The target is acetone carboxylase from Micrococcaceae, possibly a single domain of it: MNLLDMMGSEPAPTICSRKGCRAAATTQLLWNNPRIHTPERRKIWLACDDHVAWLEDYLQSRSLWKETVPMTNEEPA

The starting binder is a nanobody, numbered sequentially along its chain: QVQLVESGGGLVQAGGSLRLSCAASGFISSTARIAWYRQAPGKEREWVAAIFLRYNVEKYADSVKGRFTISRDNAKNTVYLQMNSLKPEDTAVYYCYVSSGGPYWGQGTQVTVSA

The predicted pose of the binder on its target:
């Protein structure tokens, strides 16, 4: 992991990636574009529970999806 | 290819319980997210609960926390939604959803909660 990767992760908003959504993200979508990424590389999109299926559909229809992961903390509401 | 069939819906009085089942035909990867959604007449479909199989993590919408429980029977390739303390606002068509290999949706099962 290089310094640029660490600094590029400077407190990214934990908000759903769907345009117009301001809900807190609860879920990470891991994806990979095999045309340009090594097989172990994982890119991450964020989603709230209402929009995770929409984002999964986007990634899966383009054969980019790898895994959908719950975010690590167990906070209640 | 995965096909999902929901069952267990019906009419129940407020305060009652129902158990919904989602039987899957076909392989569901351990990396799948399985979820329940519902849609009331005139409203948009809303998320209810999810289970992340690989992590054994369950999540619930605030409106159902403490009343609904999602679970899975690995041997039967079936996911359940136990619904307790039902309220009229829980009335909706409930849909099972699986993310593995593409979005798969069931055809829905009606749940009606009378006052």
């Amino acid at each position: 992991m290089n310094l640029l990767d660490m600094m590029g992760s400077e407190p990214a908003p934990t908000i759903c990636s769907r345009k117009g959504c301001r809900a807190a993200a609860t879920t990470q979508l891991l994806w990979n574009n095999p045309r340009i990424h090594t097989p172990e590389r994982r890119k991450i999109w964020l989603a709230c529970d209402d929009h995770v299926a929409w984002l999964e559909d986007y990634l899966q229809s383009r054969s980019l999806w790898k895994e959908t992961v719950p975010m690590t903390n167990e906070e209640p509401a | 290819q995965v096909q999902l069939v929901e069952s267990g819906g019906g009419l129940v009085q407020a305060g009652g319980s129902l158990r919904l089942s989602c039987a899957a035909s076909g392989f569901i990867s351990s990396t799948a997210r399985i979820a329940w959604y519902r849609q009331a007449p005139g409203k948009e479909r809303e998320w209810v609960a999810a289970i992340f199989l690989r992590y054994n993590v369950e999540k619930y919408a605030d409106s159902v926390k403490g009343r609904f429980t999602i679970s899975r029977d690995n041997a039967k390739n079936t996911v359940y939604l136990q619904m307790n303390s039902l309220k009229p606002e829980d009335t909706a068509v409930y849909y099972c959803y699986v993310s593995s290999g593409g979005p798969y949706w069931g055809q829905g099962t009606q749940v009606t909660v009378s006052a």

Every structure and outcome here comes from computational prediction, with nothing measured in an assay.

## Trial 1: positions 55 and 104

Y to W at position 55 in CDR2, together with Y to R at position 104 in CDR3, is predicted to be favorable for binding. W55 keeps the tyrosine's hydrogen bond to target E67 and its packing on target V69 and P70. Y104 had no lasting contact, whereas the positively charged R104 forms a salt bridge with target D57 and rests against target Q60. Either mutation could be responsible, and both enter the baseline, the best design so far.

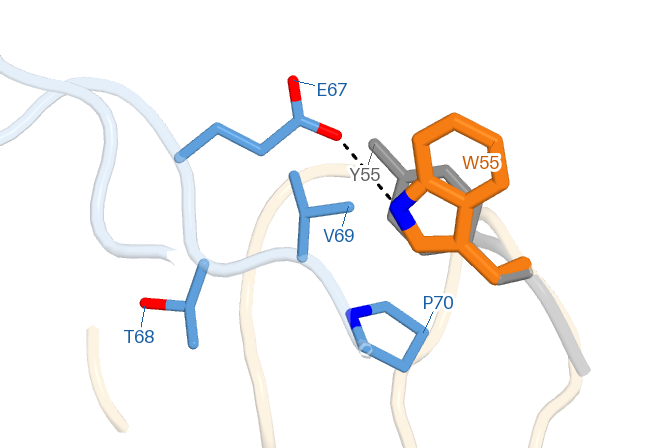
Y to W at position 55 near target E67, V69 and P70, with the old side chain gray, the new one orange and target residues blue. Here and below, any dashes link polar atoms that lie close in one sampled model; the text follows the consensus of the predictions, so the two can differ.

## Trial 2: position 33

According to the prediction, R to T at position 33 makes the binder far worse at holding the target. In CDR1, R33 lies against target V52 and T68 and forms a salt bridge with target E56. The variant has no reliable pose, perhaps because threonine lacks both the reach and the charge. R33 stays.

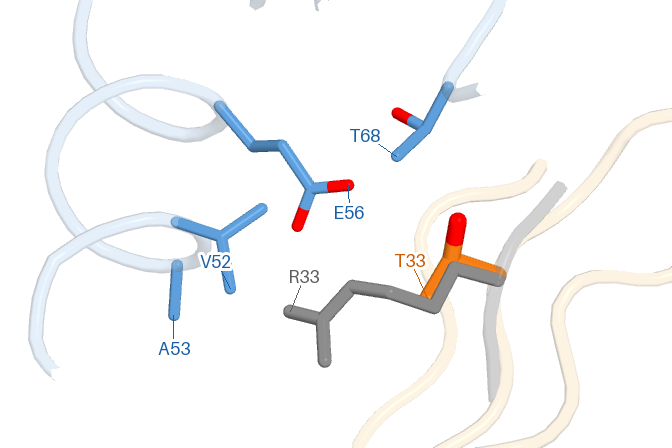
R to T at position 33, overlaid on the baseline pose near target V52, E56 and T68.

## Trial 3: position 57

Versus the baseline, V to I at position 57 is expected to bind worse. The larger CDR2 side chain keeps valine's contact with target P70 and also reaches target E74, while binder K59 gains a salt bridge with target D49. These added contacts do not explain the loss. V57 stays.

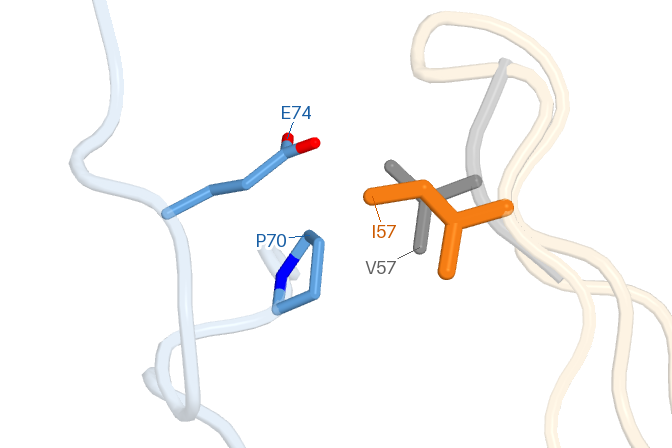
V to I at position 57, with target P70 and E74.

## Trial 4: position 97

Incorporating Y to N at position 97 is predicted to boost affinity. In CDR3, Y97 packed on target A53 and E56 and hydrogen-bonded to the latter, but N97 only grazes them. Binder R33 trades its salt bridge for a hydrogen bond to the backbone of target D49, which binder Y37 also engages, and binder S29 meets target W65. Removing the bulky ring may let the binder settle differently. N97 is carried forward.

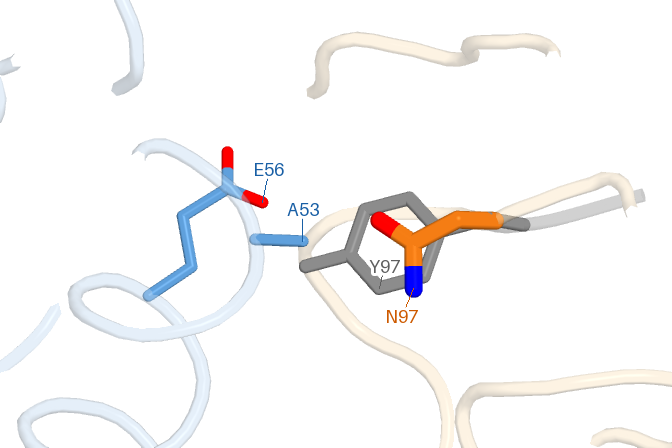
Y to N at position 97, with target A53 and E56.

## Trial 5: position 31

Against the baseline, T to K at position 31 likely loses on binding by a wide margin. In CDR1, T31 hydrogen-bonds to the backbone of target K66, packs on target E67 and pairs backbones with target T68. The lysine variant cannot be placed with confidence, so the cause is unclear. The baseline is unchanged.

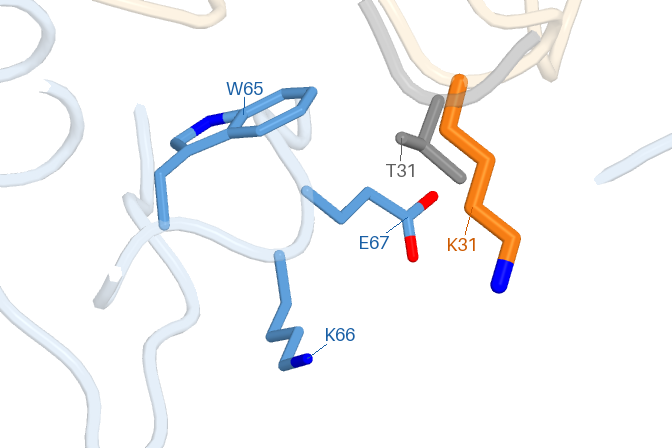
T to K at position 31, overlaid on the baseline pose near target W65, K66 and E67.

## Trial 6: positions 31 and 97

T to K at position 31, now with N to H at position 97, is computed to be favorable for binding. K31 keeps the contacts with target E67 and T68, although it loses the bond to target K66 and sits near the like-charged target R42. Unlike asparagine, H97 packs on target A53 and E56 and hydrogen-bonds to target E56 and D57. Binder R33 also regains its salt bridge.

Since K31 alone fared badly, histidine appears to make the difference, plausibly because its compact polar ring suits this acidic helix. Both mutations join the baseline.

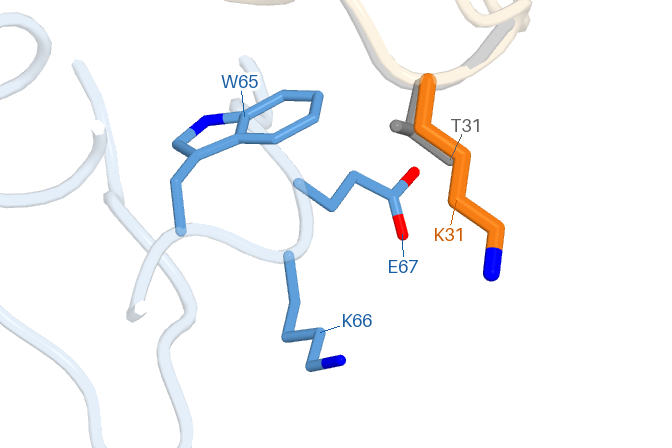
T to K at position 31, with target W65, K66 and E67.

## Trial 7: positions 52 and 99

According to the prediction, F to I at position 52 with S to P at position 99 makes the binder much worse at holding the target. In CDR2, F52 covered target T27, T68, V69 and P70, and in CDR3, S99 touched target E56 and W65 and bonded through its backbone to target Q60. The pose shifts, leaving I52 on target P70 and E74, and P99 on target T68. Losing the broad ring or stiffening the loop could each be to blame. Neither mutation is kept.

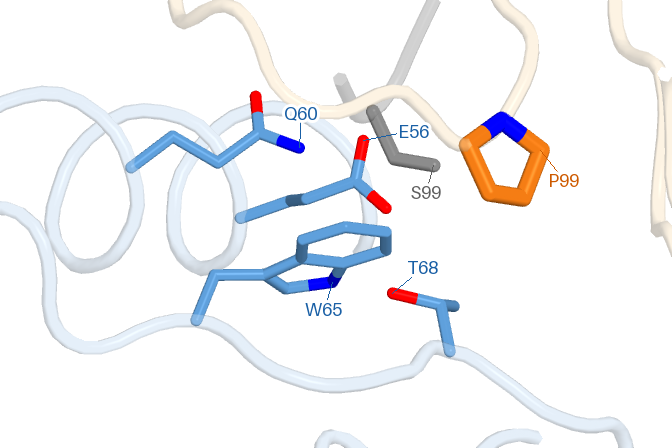
S to P at position 99, with target E56, Q60, W65 and T68.

## Trial 8: position 99

Versus the baseline, S to Q at position 99 is expected to bind far worse. Glutamine gives up serine's contacts and only brushes target T27 and T68, while binder H97 loses its hydrogen bond to target E56. This single mutation suggests that position 99 helps seat CDR3 on the target helix. S99 stays.

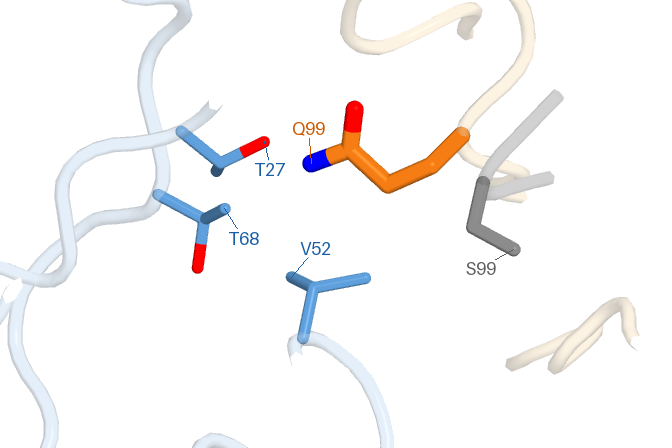
S to Q at position 99 near target T27, V52 and T68, with the old binder overlaid on the new pose.

## Trial 9: positions 52 and 99

Incorporating F to L at position 52 and S to F at position 99 is predicted to reduce affinity sharply. No dependable pose emerges. Leucine may cover the target strand around T68 less well than phenylalanine, or the new ring may crowd target E56 and W65. Both mutations are dropped.

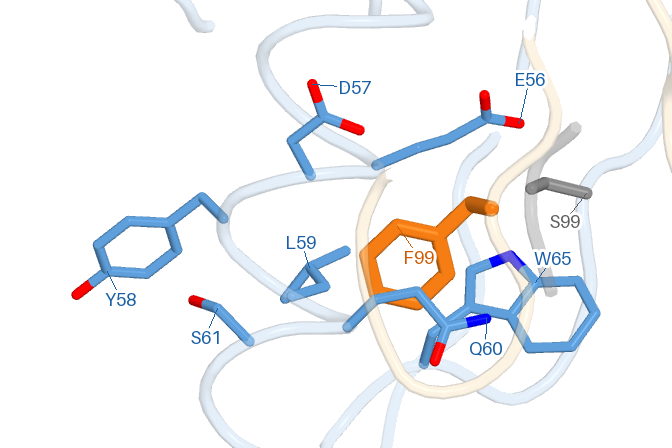
S to F at position 99, overlaid on the baseline pose near target E56, Q60 and W65.

## Trial 10: positions 99 and 104

Against the baseline, S to E at position 99 with R to G at position 104 likely ties on binding. E99 retains serine's packing on target E56 and W65 and hydrogen-bonds to target Q60, while G104 forfeits the salt bridge with target D57. The effects may cancel, or both may be small. Glutamate is about as large as glutamine, so size alone cannot explain trial 8. The baseline stands.

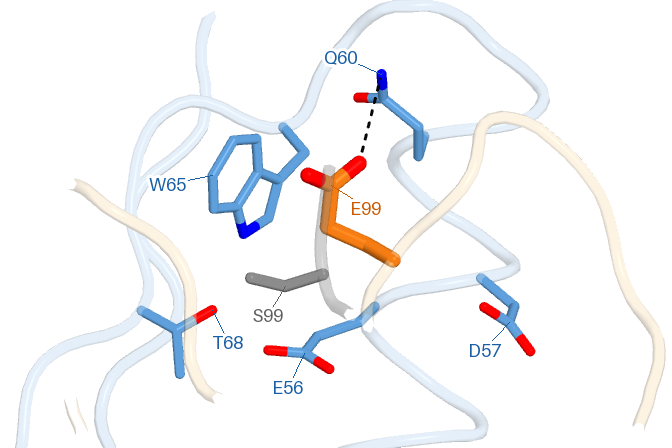
S to E at position 99, with target E56, Q60 and W65.

## Trial 11: positions 31 and 104

K to N at position 31 with R to Y at position 104 is predicted to be neutral for binding. N31 sheds the like-charge contact with target R42, restores the bond to the backbone of target K66 and packs on target W65. Y104 scarcely reaches target D57, so a gain at one position may offset a lost salt bridge at the other. Neither is adopted.

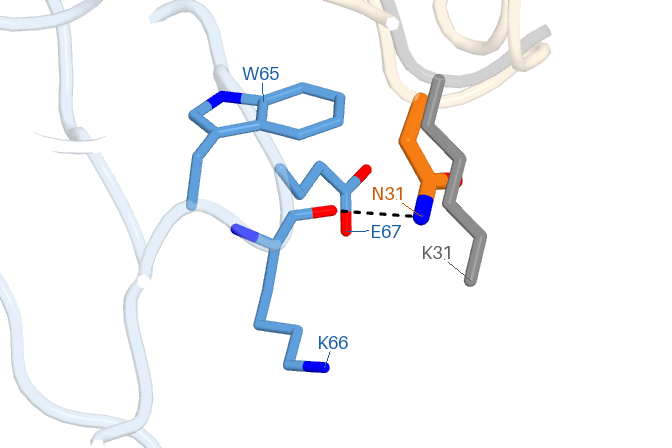
K to N at position 31, with target W65, K66 and E67.

## Trial 12: positions 55 and 97

According to the prediction, W to Y at position 55 with H to Y at position 97 makes the binder far worse at holding the target. Y55 still packs on target V69 and P70 and adds a hydrogen bond to target E67. Y97 lacks histidine's bond to target D57, and binder K31 loses its backbone pairing with target T68. As in trial 5, K31 may depend on H97, though position 55 could contribute. The baseline is retained.

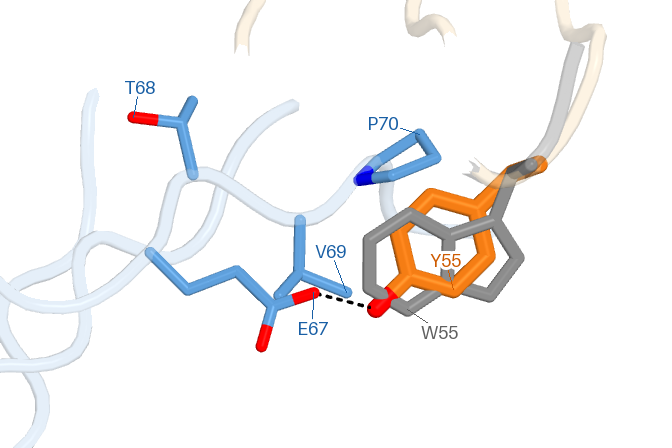
W to Y at position 55, with target E67, V69 and P70.

## Trial 13: positions 31 and 52

Versus the baseline, K to Y at position 31 with F to S at position 52 is expected to bind much worse. Y31 preserves the contacts with target E67 and T68, but S52 reduces phenylalanine's broad footprint to a faint touch on target P70. That lost packing is the likelier cause, though it is not isolated. Both are discarded.

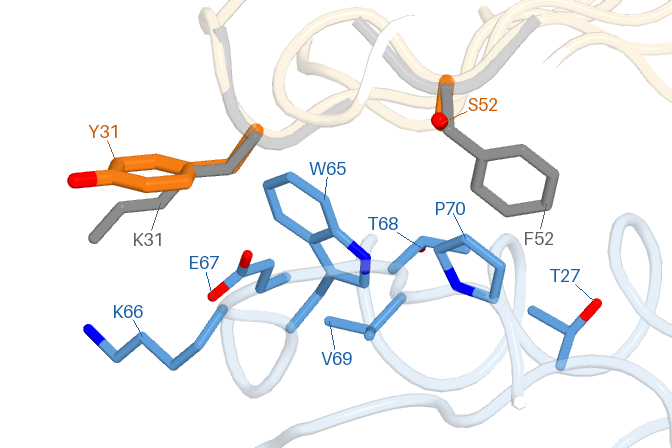
K to Y at position 31 and F to S at position 52, with target T27, E67, T68 and P70.

## Trial 14: positions 99 and 104

Incorporating S to H at position 99 and R to Y at position 104 is predicted to reduce affinity greatly. The modelled pose is too uncertain to interpret. Y104 was tolerated in trial 11, albeit with another partner, so suspicion falls on histidine disturbing serine's place by target E56 and W65. Neither is kept.

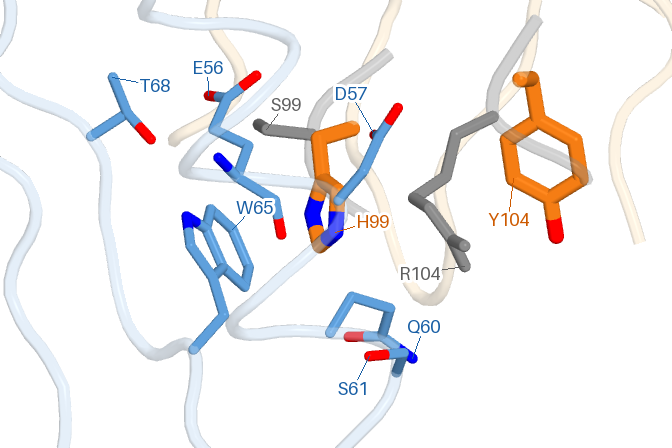
S to H at position 99 and R to Y at position 104, with target E56, D57, Q60 and W65.

## Trial 15: position 33

Against the baseline, R to Q at position 33 likely loses heavily on binding. As with threonine, no trustworthy pose results. The design improved in trial 4 without the salt bridge to target E56, so arginine's value probably extends to its long reach across target V52 and T68. R33 stays.

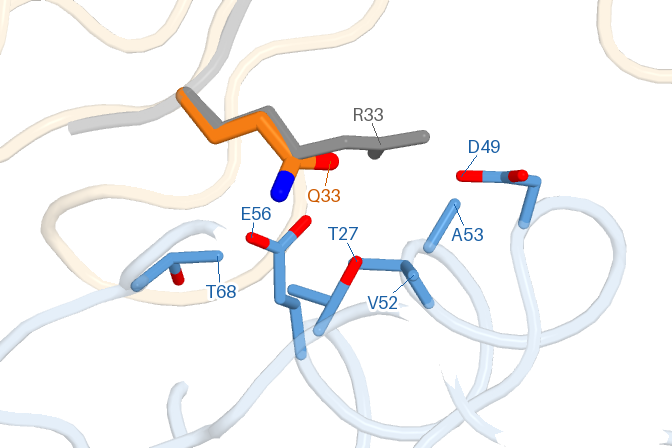
R to Q at position 33, overlaid on the baseline pose near target D49, V52, E56 and T68.

## Trial 16: position 32

A to V at position 32 is computed to be neutral for binding. In CDR1, valine packs on target W65, which alanine only skimmed, but binder S29 loses its contact with that ring. One contact seems to replace another, and A32 stays.

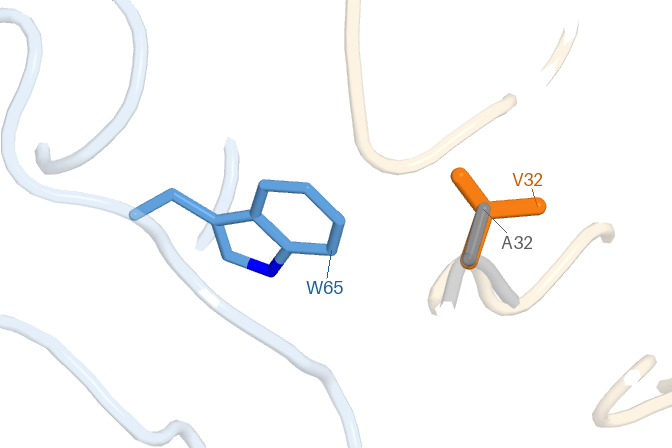
A to V at position 32, with target W65.

## Trial 17: position 100

According to the prediction, S to N at position 100 makes the binder better at holding the target. Both side chains pack on target W65 from CDR3. Elsewhere, binder S99 takes over from H97 in hydrogen-bonding to target E56, and binder R33 bonds to the backbone of target D49. The benefit may therefore come from a subtle resettling of the loop. N100 enters the baseline.

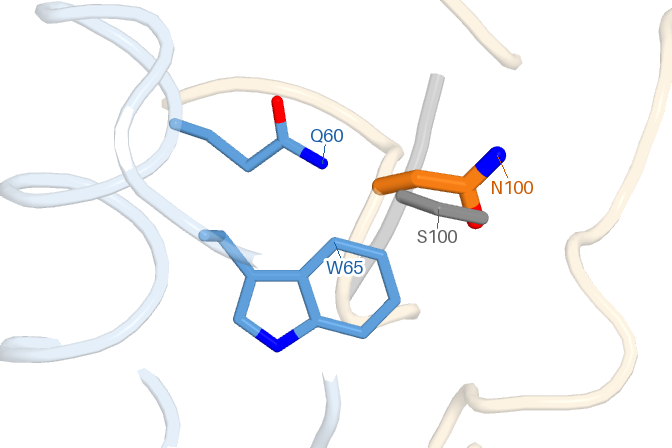
S to N at position 100, with target Q60 and W65.

## Trial 18: positions 52 and 55

Versus the baseline, F to M at position 52 with W to G at position 55 is expected to bind far worse. M52 keeps target V69 and P70 but loses target T27 and T68. G55 holds nothing steadily, whereas tryptophan bonded to target E67 and covered target V69, P70, E75 and P76. Removing both rings probably strips too much packing from CDR2. Neither mutation is kept.

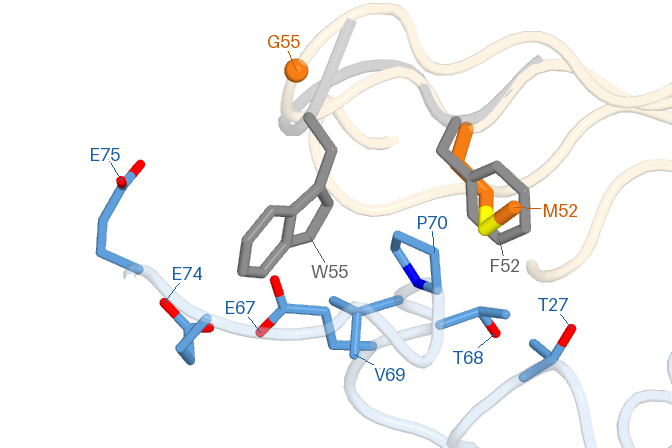
F to M at position 52 and W to G at position 55, with target T27, E67, V69 and P70.

## The resulting design

The best design comes from trial 17 and is predicted, with a confident interface, to bind far better than the start. It carries K31, W55, H97, N100 and R104: QVQLVESGGGLVQAGGSLRLSCAASGFISSKARIAWYRQAPGKEREWVAAIFLRWNVEKYADSVKGRFTISRDNAKNTVYLQMNSLKPEDTAVYYCHVSNGGPRWGQGTQVTVSA

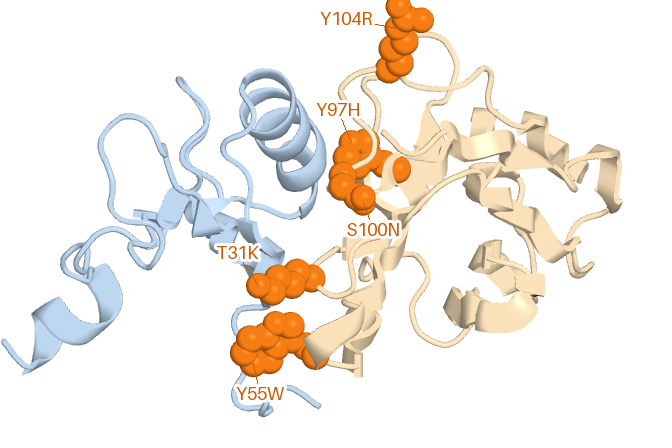
The final complex, with the target pale blue, the binder pale orange and side chains that differ from the start as orange spheres.

## What this target wants

Along the target's acidic helical face, from D49 to D57, the predictions favor a long, positive arginine at binder position 33, a compact polar histidine at 97 and serine at 99, supported by framework Y37 and W47. On the target strand from E67 to P70, they favor aromatic cover from binder F52 and W55, a salt bridge from binder R54 and backbone pairing at binder position 31. Beside target W65, they prefer asparagine to serine at binder position 100.

The predictions argue against shortening binder R33, putting isoleucine at 57 or glutamine at 99, and using K31 without H97. Replacing F52, or placing a ring at 99, always fared badly, though only in paired mutations. Position 104 looks more forgiving. Extra contacts alone do not ensure better predicted binding, so each mutation needs judging alongside its neighbors.